A tryptophan in a loop near the end of the chain is the most distinctive residue of the site considered here, on the N-terminal domain of a Nocardia resolvase. The binder is a helical miniprotein of 69 residues. All structures and outcomes are computed, and none has been tested by experiment.

Target sequence: MTFLALGYLRRDVSRRHQHWDESQIRWLAGRLGYNLCKTVALSNRTCDPIQQLIDAVVRLDAEAVVVPSLDHFADRVIPADLLAITDVVTVTPEHTYARWVGDELTELNGT

Starting binder sequence: DSEELKQRVIAYAREVVEYKKEGGKDKEKAERLIEELANFLESVPDSEKDIRRDIKRLIRTLINMLRKQ

Folding the sequences together gives this model.
Amino acid sequence: MTFLALGYLRRDVSRRHQHWDESQIRWLAGRLGYNLCKTVALSNRTCDPIQQLIDAVVRLDAEAVVVPSLDHFADRVIPADLLAITDVVTVTPEHTYARWVGDELTELNGT
Amino acid sequence: DSEELKQRVIAYAREVVEYKKEGGKDKEKAERLIEELANFLESVPDSEKDIRRDIKRLIRTLINMLRKQ
Repeated sequence: MTFLALGYLRRDVSRRHQHWDESQIRWLAGRLGYNLCKTVALSNRTCDPIQQLIDAVVRLDAEAVVVPSLDHFADRVIPADLLAITDVVTVTPEHTYARWVGDELTELNGT
Repeated sequence: DSEELKQRVIAYAREVVEYKKEGGKDKEKAERLIEELANFLESVPDSEKDIRRDIKRLIRTLINMLRKQ
């Protein structure tokens, strides 16, 4: 059984550290038991970047999106419509945002 | 129904939490839980997307703990 993940970053946030961010995404995805399909690297010129990310998650049936940090989301907020269909994992700080059917079970996040 | 499926997920999630607290060293127990969860997943309708995601998370967690040993 394979658990697919997508990487996501904004080039205008990563800037000169993009290759490092991509490496960290791949390392963390592997450590958590995901198979990283690719990293979607978008810019501030991208029209509706969250919708592009959602479309990729649906197309690939990705179980998680791995990002360098919440700085890659507007206002450091994970879009609710993204979290409704996939988990989100940050590298720095290392954290898993996941919706469980029972909120008391969130201690399994990041395992 | 959806509430019954939710309660089964919660019960399995608690078993996985306990397995982790016990140190995650009983490989036969982890493999048994994975098999049970895979069978459970197979019985859940595709329309129950949230329930299926939870089951998949539990399976991934157990597989990953086995891999790290």

The binder's first helix lies against target residues V101, E104, L105, E107, L108 and T111. Its third helix runs from the region of the target's D87 and W100, past F3, to the stretch from G30 to Y34. Each trial makes substitutions in the incumbent, the best design so far, and is compared with it.

The first trial, R60N in the binder's third helix, scores far below the starting design. The arginine rests against the target's F3, G33 and Y34, and hydrogen-bonds to Y34 and to the backbone of L32 and T111. With asparagine, no reliable binding mode emerges. Although also polar, it is probably too short to span these partners.

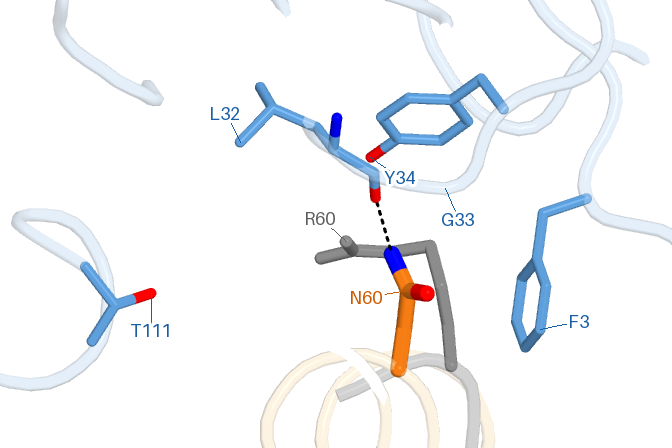
R60N near target residues F3, L32, G33, Y34 and T111, with the old side chain in gray, the new one in orange and the target's residues in blue. Dashes in these pictures mark polar contacts in a single prediction; only those that persist from model to model count as bonds in the text.

With D54I/K56A, on the same helix, predicted binding is greatly reduced. The binder's D54 touches the target's W100 and V101 and hydrogen-bonds to the V101 backbone, while its K56 forms a salt bridge with the target's E63. Neither new side chain can make such polar interactions, and the model cannot place the variant with confidence. Either substitution, or both, could be responsible.

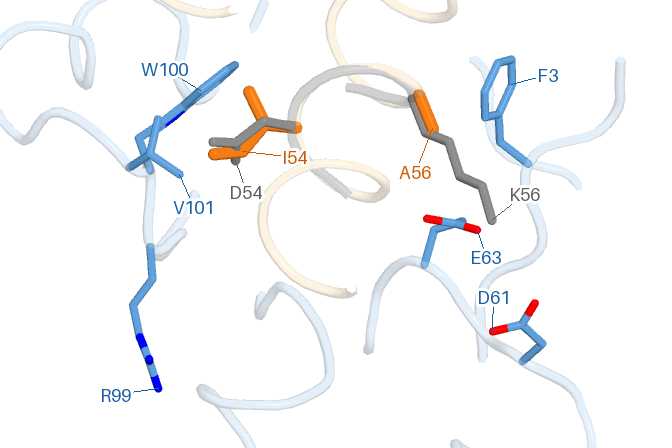
D54I/K56A, laid onto the earlier design's pose, with target residues F3, D61, E63, R99, W100 and V101.

Predicted affinity falls sharply with N64D, late in the third helix. Asparagine hydrogen-bonds to the backbone of the target's R31 and lies against L32, whereas aspartate only grazes this segment. The binder's R60, T61 and R67 also lose contacts, though its R57 gains one with the target's A98. Since the two side chains have nearly the same shape, the likely problem is a negative charge placed near backbone carbonyl oxygens.

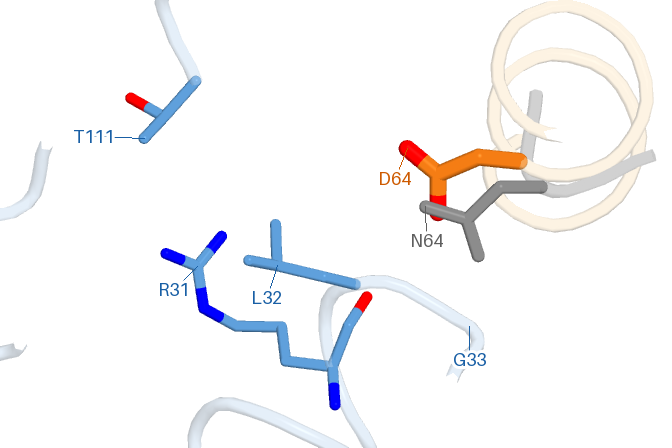
N64D with target residues R31, L32, G33 and T111.

R53T/D54G, earlier in that helix, ranks far lower than the incumbent. The binder's R53 forms a salt bridge with the target's D87, leans on I85 and T86, and hydrogen-bonds to the backbone of A84 and T86. Threonine lacks its reach and charge, while glycine removes the side chain that meets the target's W100 and V101 and tends to destabilize helices. No dependable pose results, and the two effects cannot be separated.

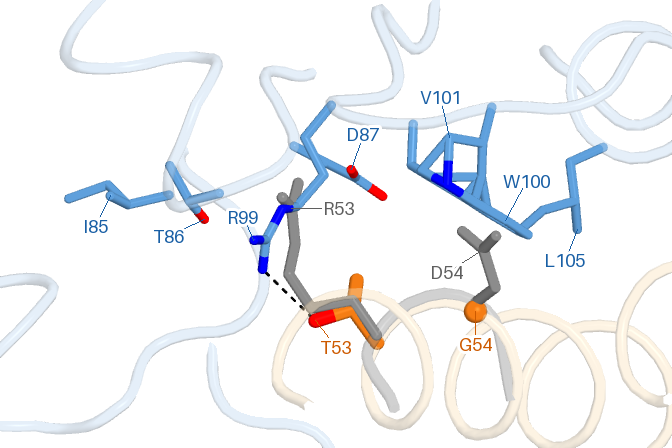
R53T/D54G with target residues I85, T86, D87, R99, W100, V101 and L105.

For L5Y/D50N, in the first and third helices respectively, predicted affinity is higher, and the variant becomes the incumbent. Position 5 has no consistent contact with the target as either residue. Position 50 brushes the target's A84 and R99 before the change, and A84 and V101 after it. Elsewhere, the binder's I51 and R57 come to rest on the target's V101 and A98 respectively, while its T61 leaves the target's T111. A small shift in seating may account for the gain, but neither substitution can be credited alone.

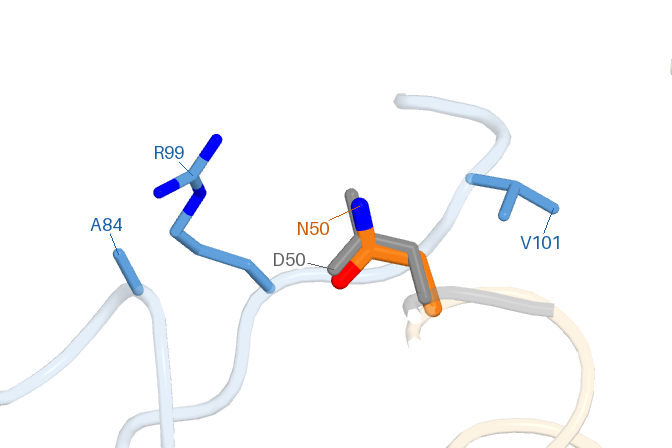
D50N with target residues A84, R99 and V101.

R60H leaves predicted binding essentially unchanged and is not retained. Histidine still lies against the target's F3 and Y34 and bonds to the L32 backbone, exchanging the hydrogen bond to Y34 for one to the G33 backbone. The binder's K56 now touches the target's M1, and its N64 moves its backbone hydrogen bond from the target's R31 to L32, where it no longer packs. A flat, nitrogen-bearing ring appears able to do much of the arginine's work.

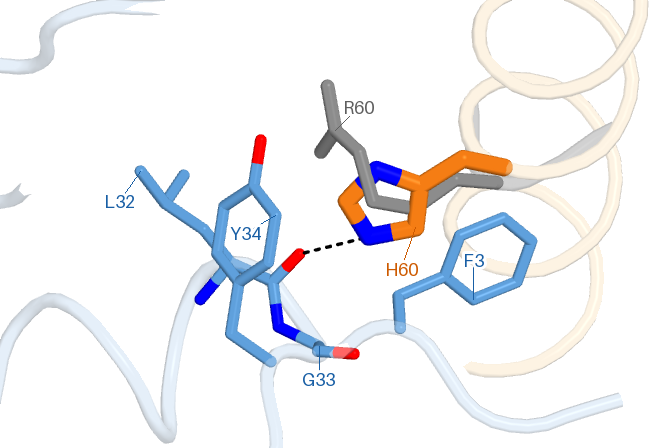
R60H with target residues F3, L32, G33 and Y34.

The third-helix pair L58F/K68E scores below the incumbent. Leucine sits on the target's W100, but phenylalanine meets L105 and L108 instead. Glutamate removes a like-charge pairing with the target's R31, yet scarcely reaches that residue. The binder's R14, V16 and R53 gain contacts, but its I51 loses the target's V101, and its D54 loses both W100 and the hydrogen bond to V101. The larger ring may disturb this region, although the pair does not isolate its effect.

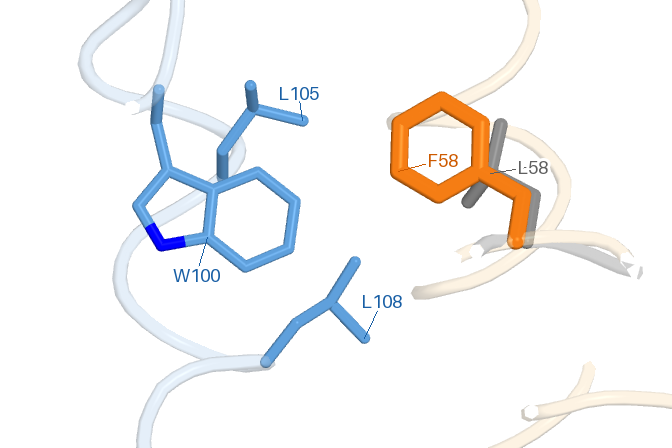
L58F with target residues W100, L105 and L108.

With R60G, predicted affinity is far lower. Glycine offers nothing to replace the arginine's packing on the target's F3, G33 and Y34 or its hydrogen bonds, and the complex has no convincing pose. Added flexibility in the helix may compound the loss.

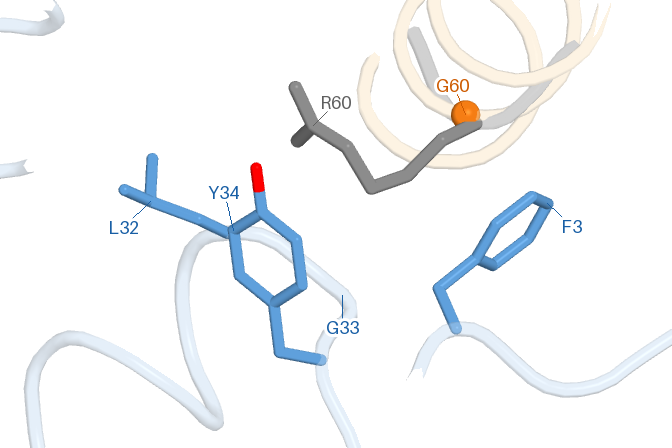
R60G, laid onto the earlier design's pose, with target residues F3, L32, G33 and Y34.

Predicted binding is improved by K56R, midway along the third helix, and this substitution is carried forward. Lysine makes only a salt bridge with the target's E63. Arginine keeps it, settles against F3 and E63, and adds a hydrogen bond to the T2 backbone. Its broad guanidinium group can engage several partners at once, which plausibly outweighs the loss of a hydrogen bond between the binder's R67 and the target's R31 backbone.

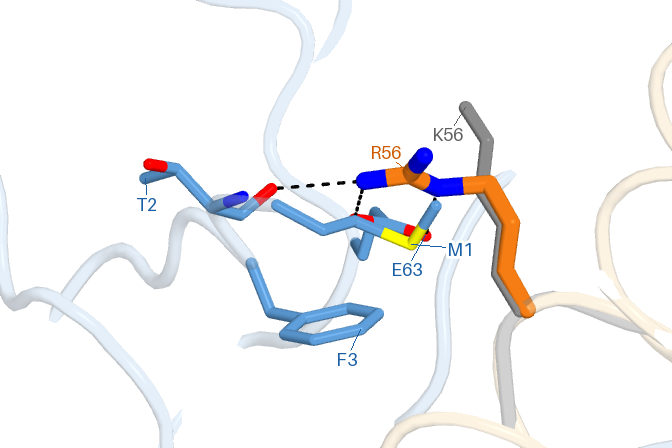
K56R with target residues M1, T2, F3 and E63.

R56Y ranks far below the new incumbent. Tyrosine lies against the target's M1, F3 and E63, but gives up both the salt bridge and the bond to the T2 backbone. A hydrogen bond gained between the binder's K20 and the target's T111 does not compensate. Packing alone seems insufficient beside the acidic E63.

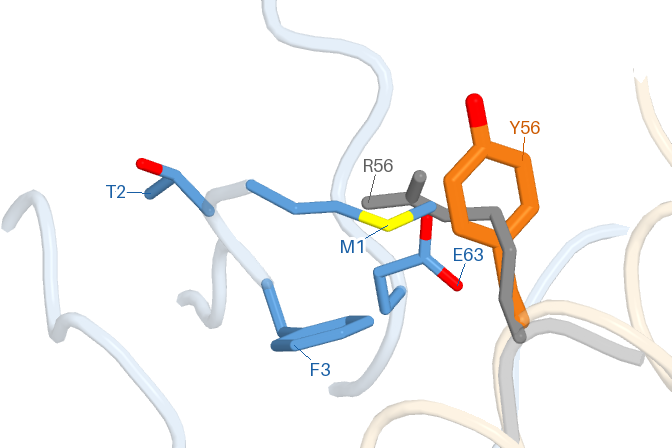
R56Y with target residues M1, T2, F3 and E63.

Predicted affinity falls steeply with R60Y. The arginine's contacts with the target's F3 and L32 to Y34 give way to an uncertain placement of the whole binder. Because histidine is tolerated here, a ring as such is unlikely to be the obstacle. Tyrosine may be too bulky, or may hold its hydroxyl in the wrong place for the target's backbone.

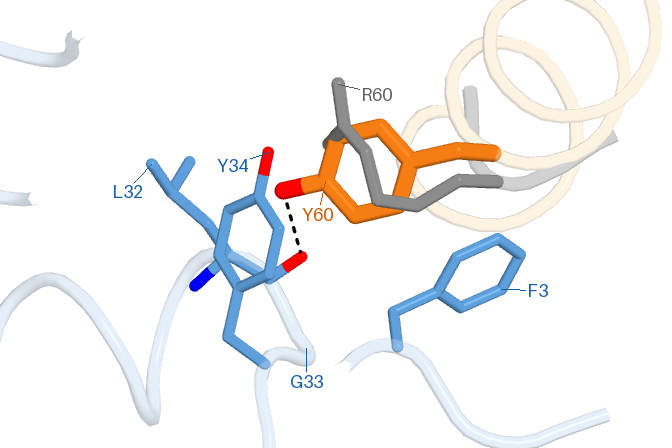
R60Y with target residues F3, L32, G33 and Y34.

E28A, in the binder's second helix, ranks about level with the incumbent and is set aside. Neither glutamate nor alanine makes lasting contact with the target, so the neutral result is consistent with a position outside the interface.

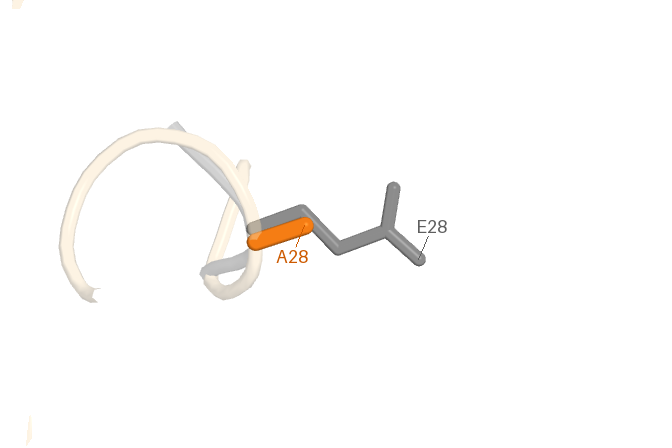
E28A, with no target residue close enough to be drawn.

With R57I, in the middle of the third helix, predicted binding is strongly reduced. Arginine lies against the target's D87, A98 and W100, forms a salt bridge with D87 and hydrogen-bonds to the R99 backbone. Isoleucine keeps only the W100 contact, and the binder's R53 also loses its hold on the target's A84 and I85. The position apparently needs a long side chain with a charged tip as well as a nonpolar stem.

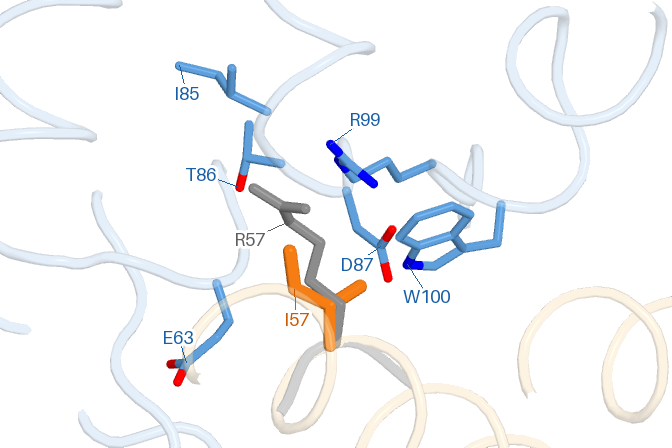
R57I, with the old binder laid onto the new pose, near target residues E63, I85, T86, D87, R99 and W100.

R53K/N64V, at opposite ends of the third helix's contact surface, scores about the same as the incumbent and is not adopted. Lysine keeps the hydrogen bond to the target's A84 backbone but loses the D87 salt bridge and the packing on I85 and T86. Valine still touches the target's L32 but cannot bond to R31. Unless the substitutions offset each other, these lost interactions are dispensable. That supports the inference that N64D suffers from its charge more than from a missing hydrogen bond.

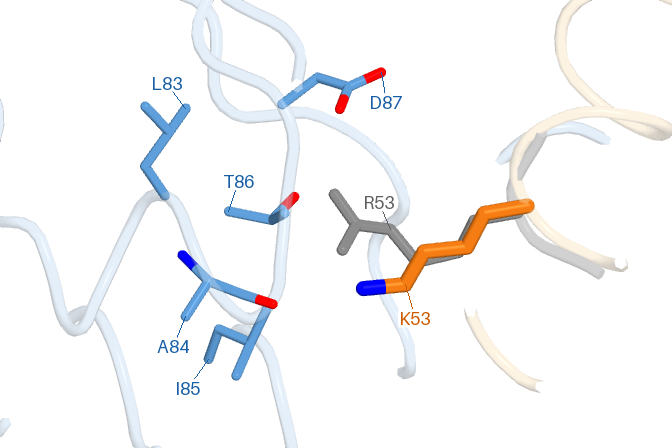
R53K with target residues L83, A84, I85, T86 and D87.

Predicted affinity is lower with R56L. Leucine preserves the packing on the target's F3 and E63, but neither the salt bridge nor the T2 hydrogen bond. As with tyrosine, the missing charged group is the likely cause, though the contacts do not explain why leucine costs less.

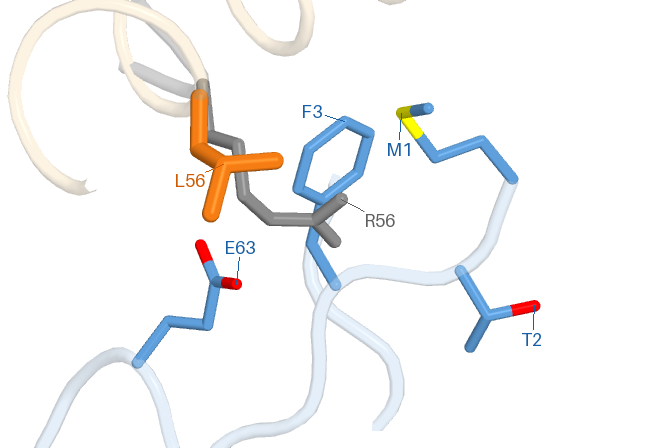
R56L with target residues M1, T2, F3 and E63.

I63L, further along the third helix, makes no appreciable difference to predicted binding, and the incumbent stands. Both isomers rest on the target's F3, which suggests that this contact needs a nonpolar surface more than a particular branching pattern.

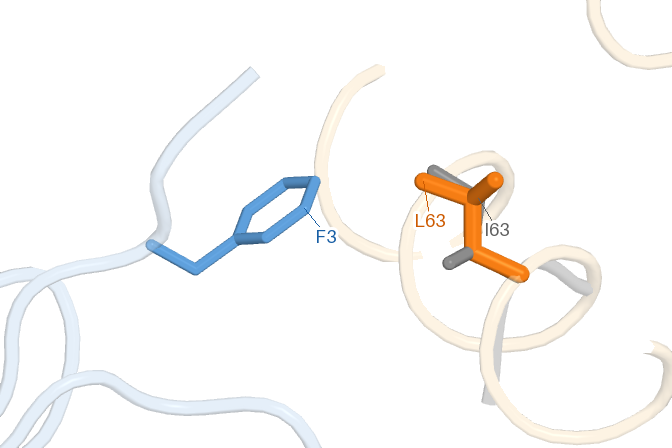
I63L with target residue F3.

The best design overall carries L5Y/D50N/K56R. It ranks higher than the starting design, and its interface is predicted with confidence.

Final binder sequence: DSEEYKQRVIAYAREVVEYKKEGGKDKEKAERLIEELANFLESVPDSEKNIRRDIRRLIRTLINMLRKQ

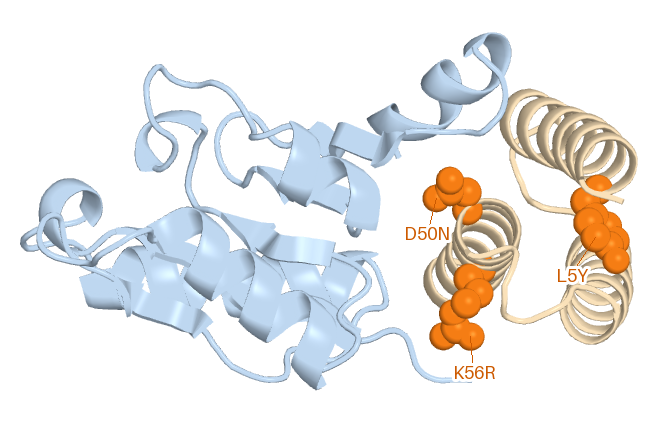
The whole final complex, with the target in pale blue, the binder in pale orange and the side chains that differ from the start as orange spheres.

Against this target, the predictions favor a third helix whose long, basic side chains combine packing with polar bonds. Arginine is the best residue tried at binder position 56, facing the target's T2, F3 and E63, and at 57, facing D87, R99 and W100. Binder position 60 takes arginine or histidine, which can both lie against the target's F3 and Y34 and bond to the nearby backbone. The binder's D54 and L58, beside the target's W100, are prudent to keep, although they are changed only in pairs. There is more latitude at binder position 63, where isoleucine or leucine serves, and apparently at 53 and 64, where lysine and valine are tolerated together. The first helix's contacts with the target's V101 to T111 remain untested. The predictions disfavor tyrosine or leucine at binder position 56, isoleucine at 57, asparagine, glycine or tyrosine at 60, and aspartate at 64.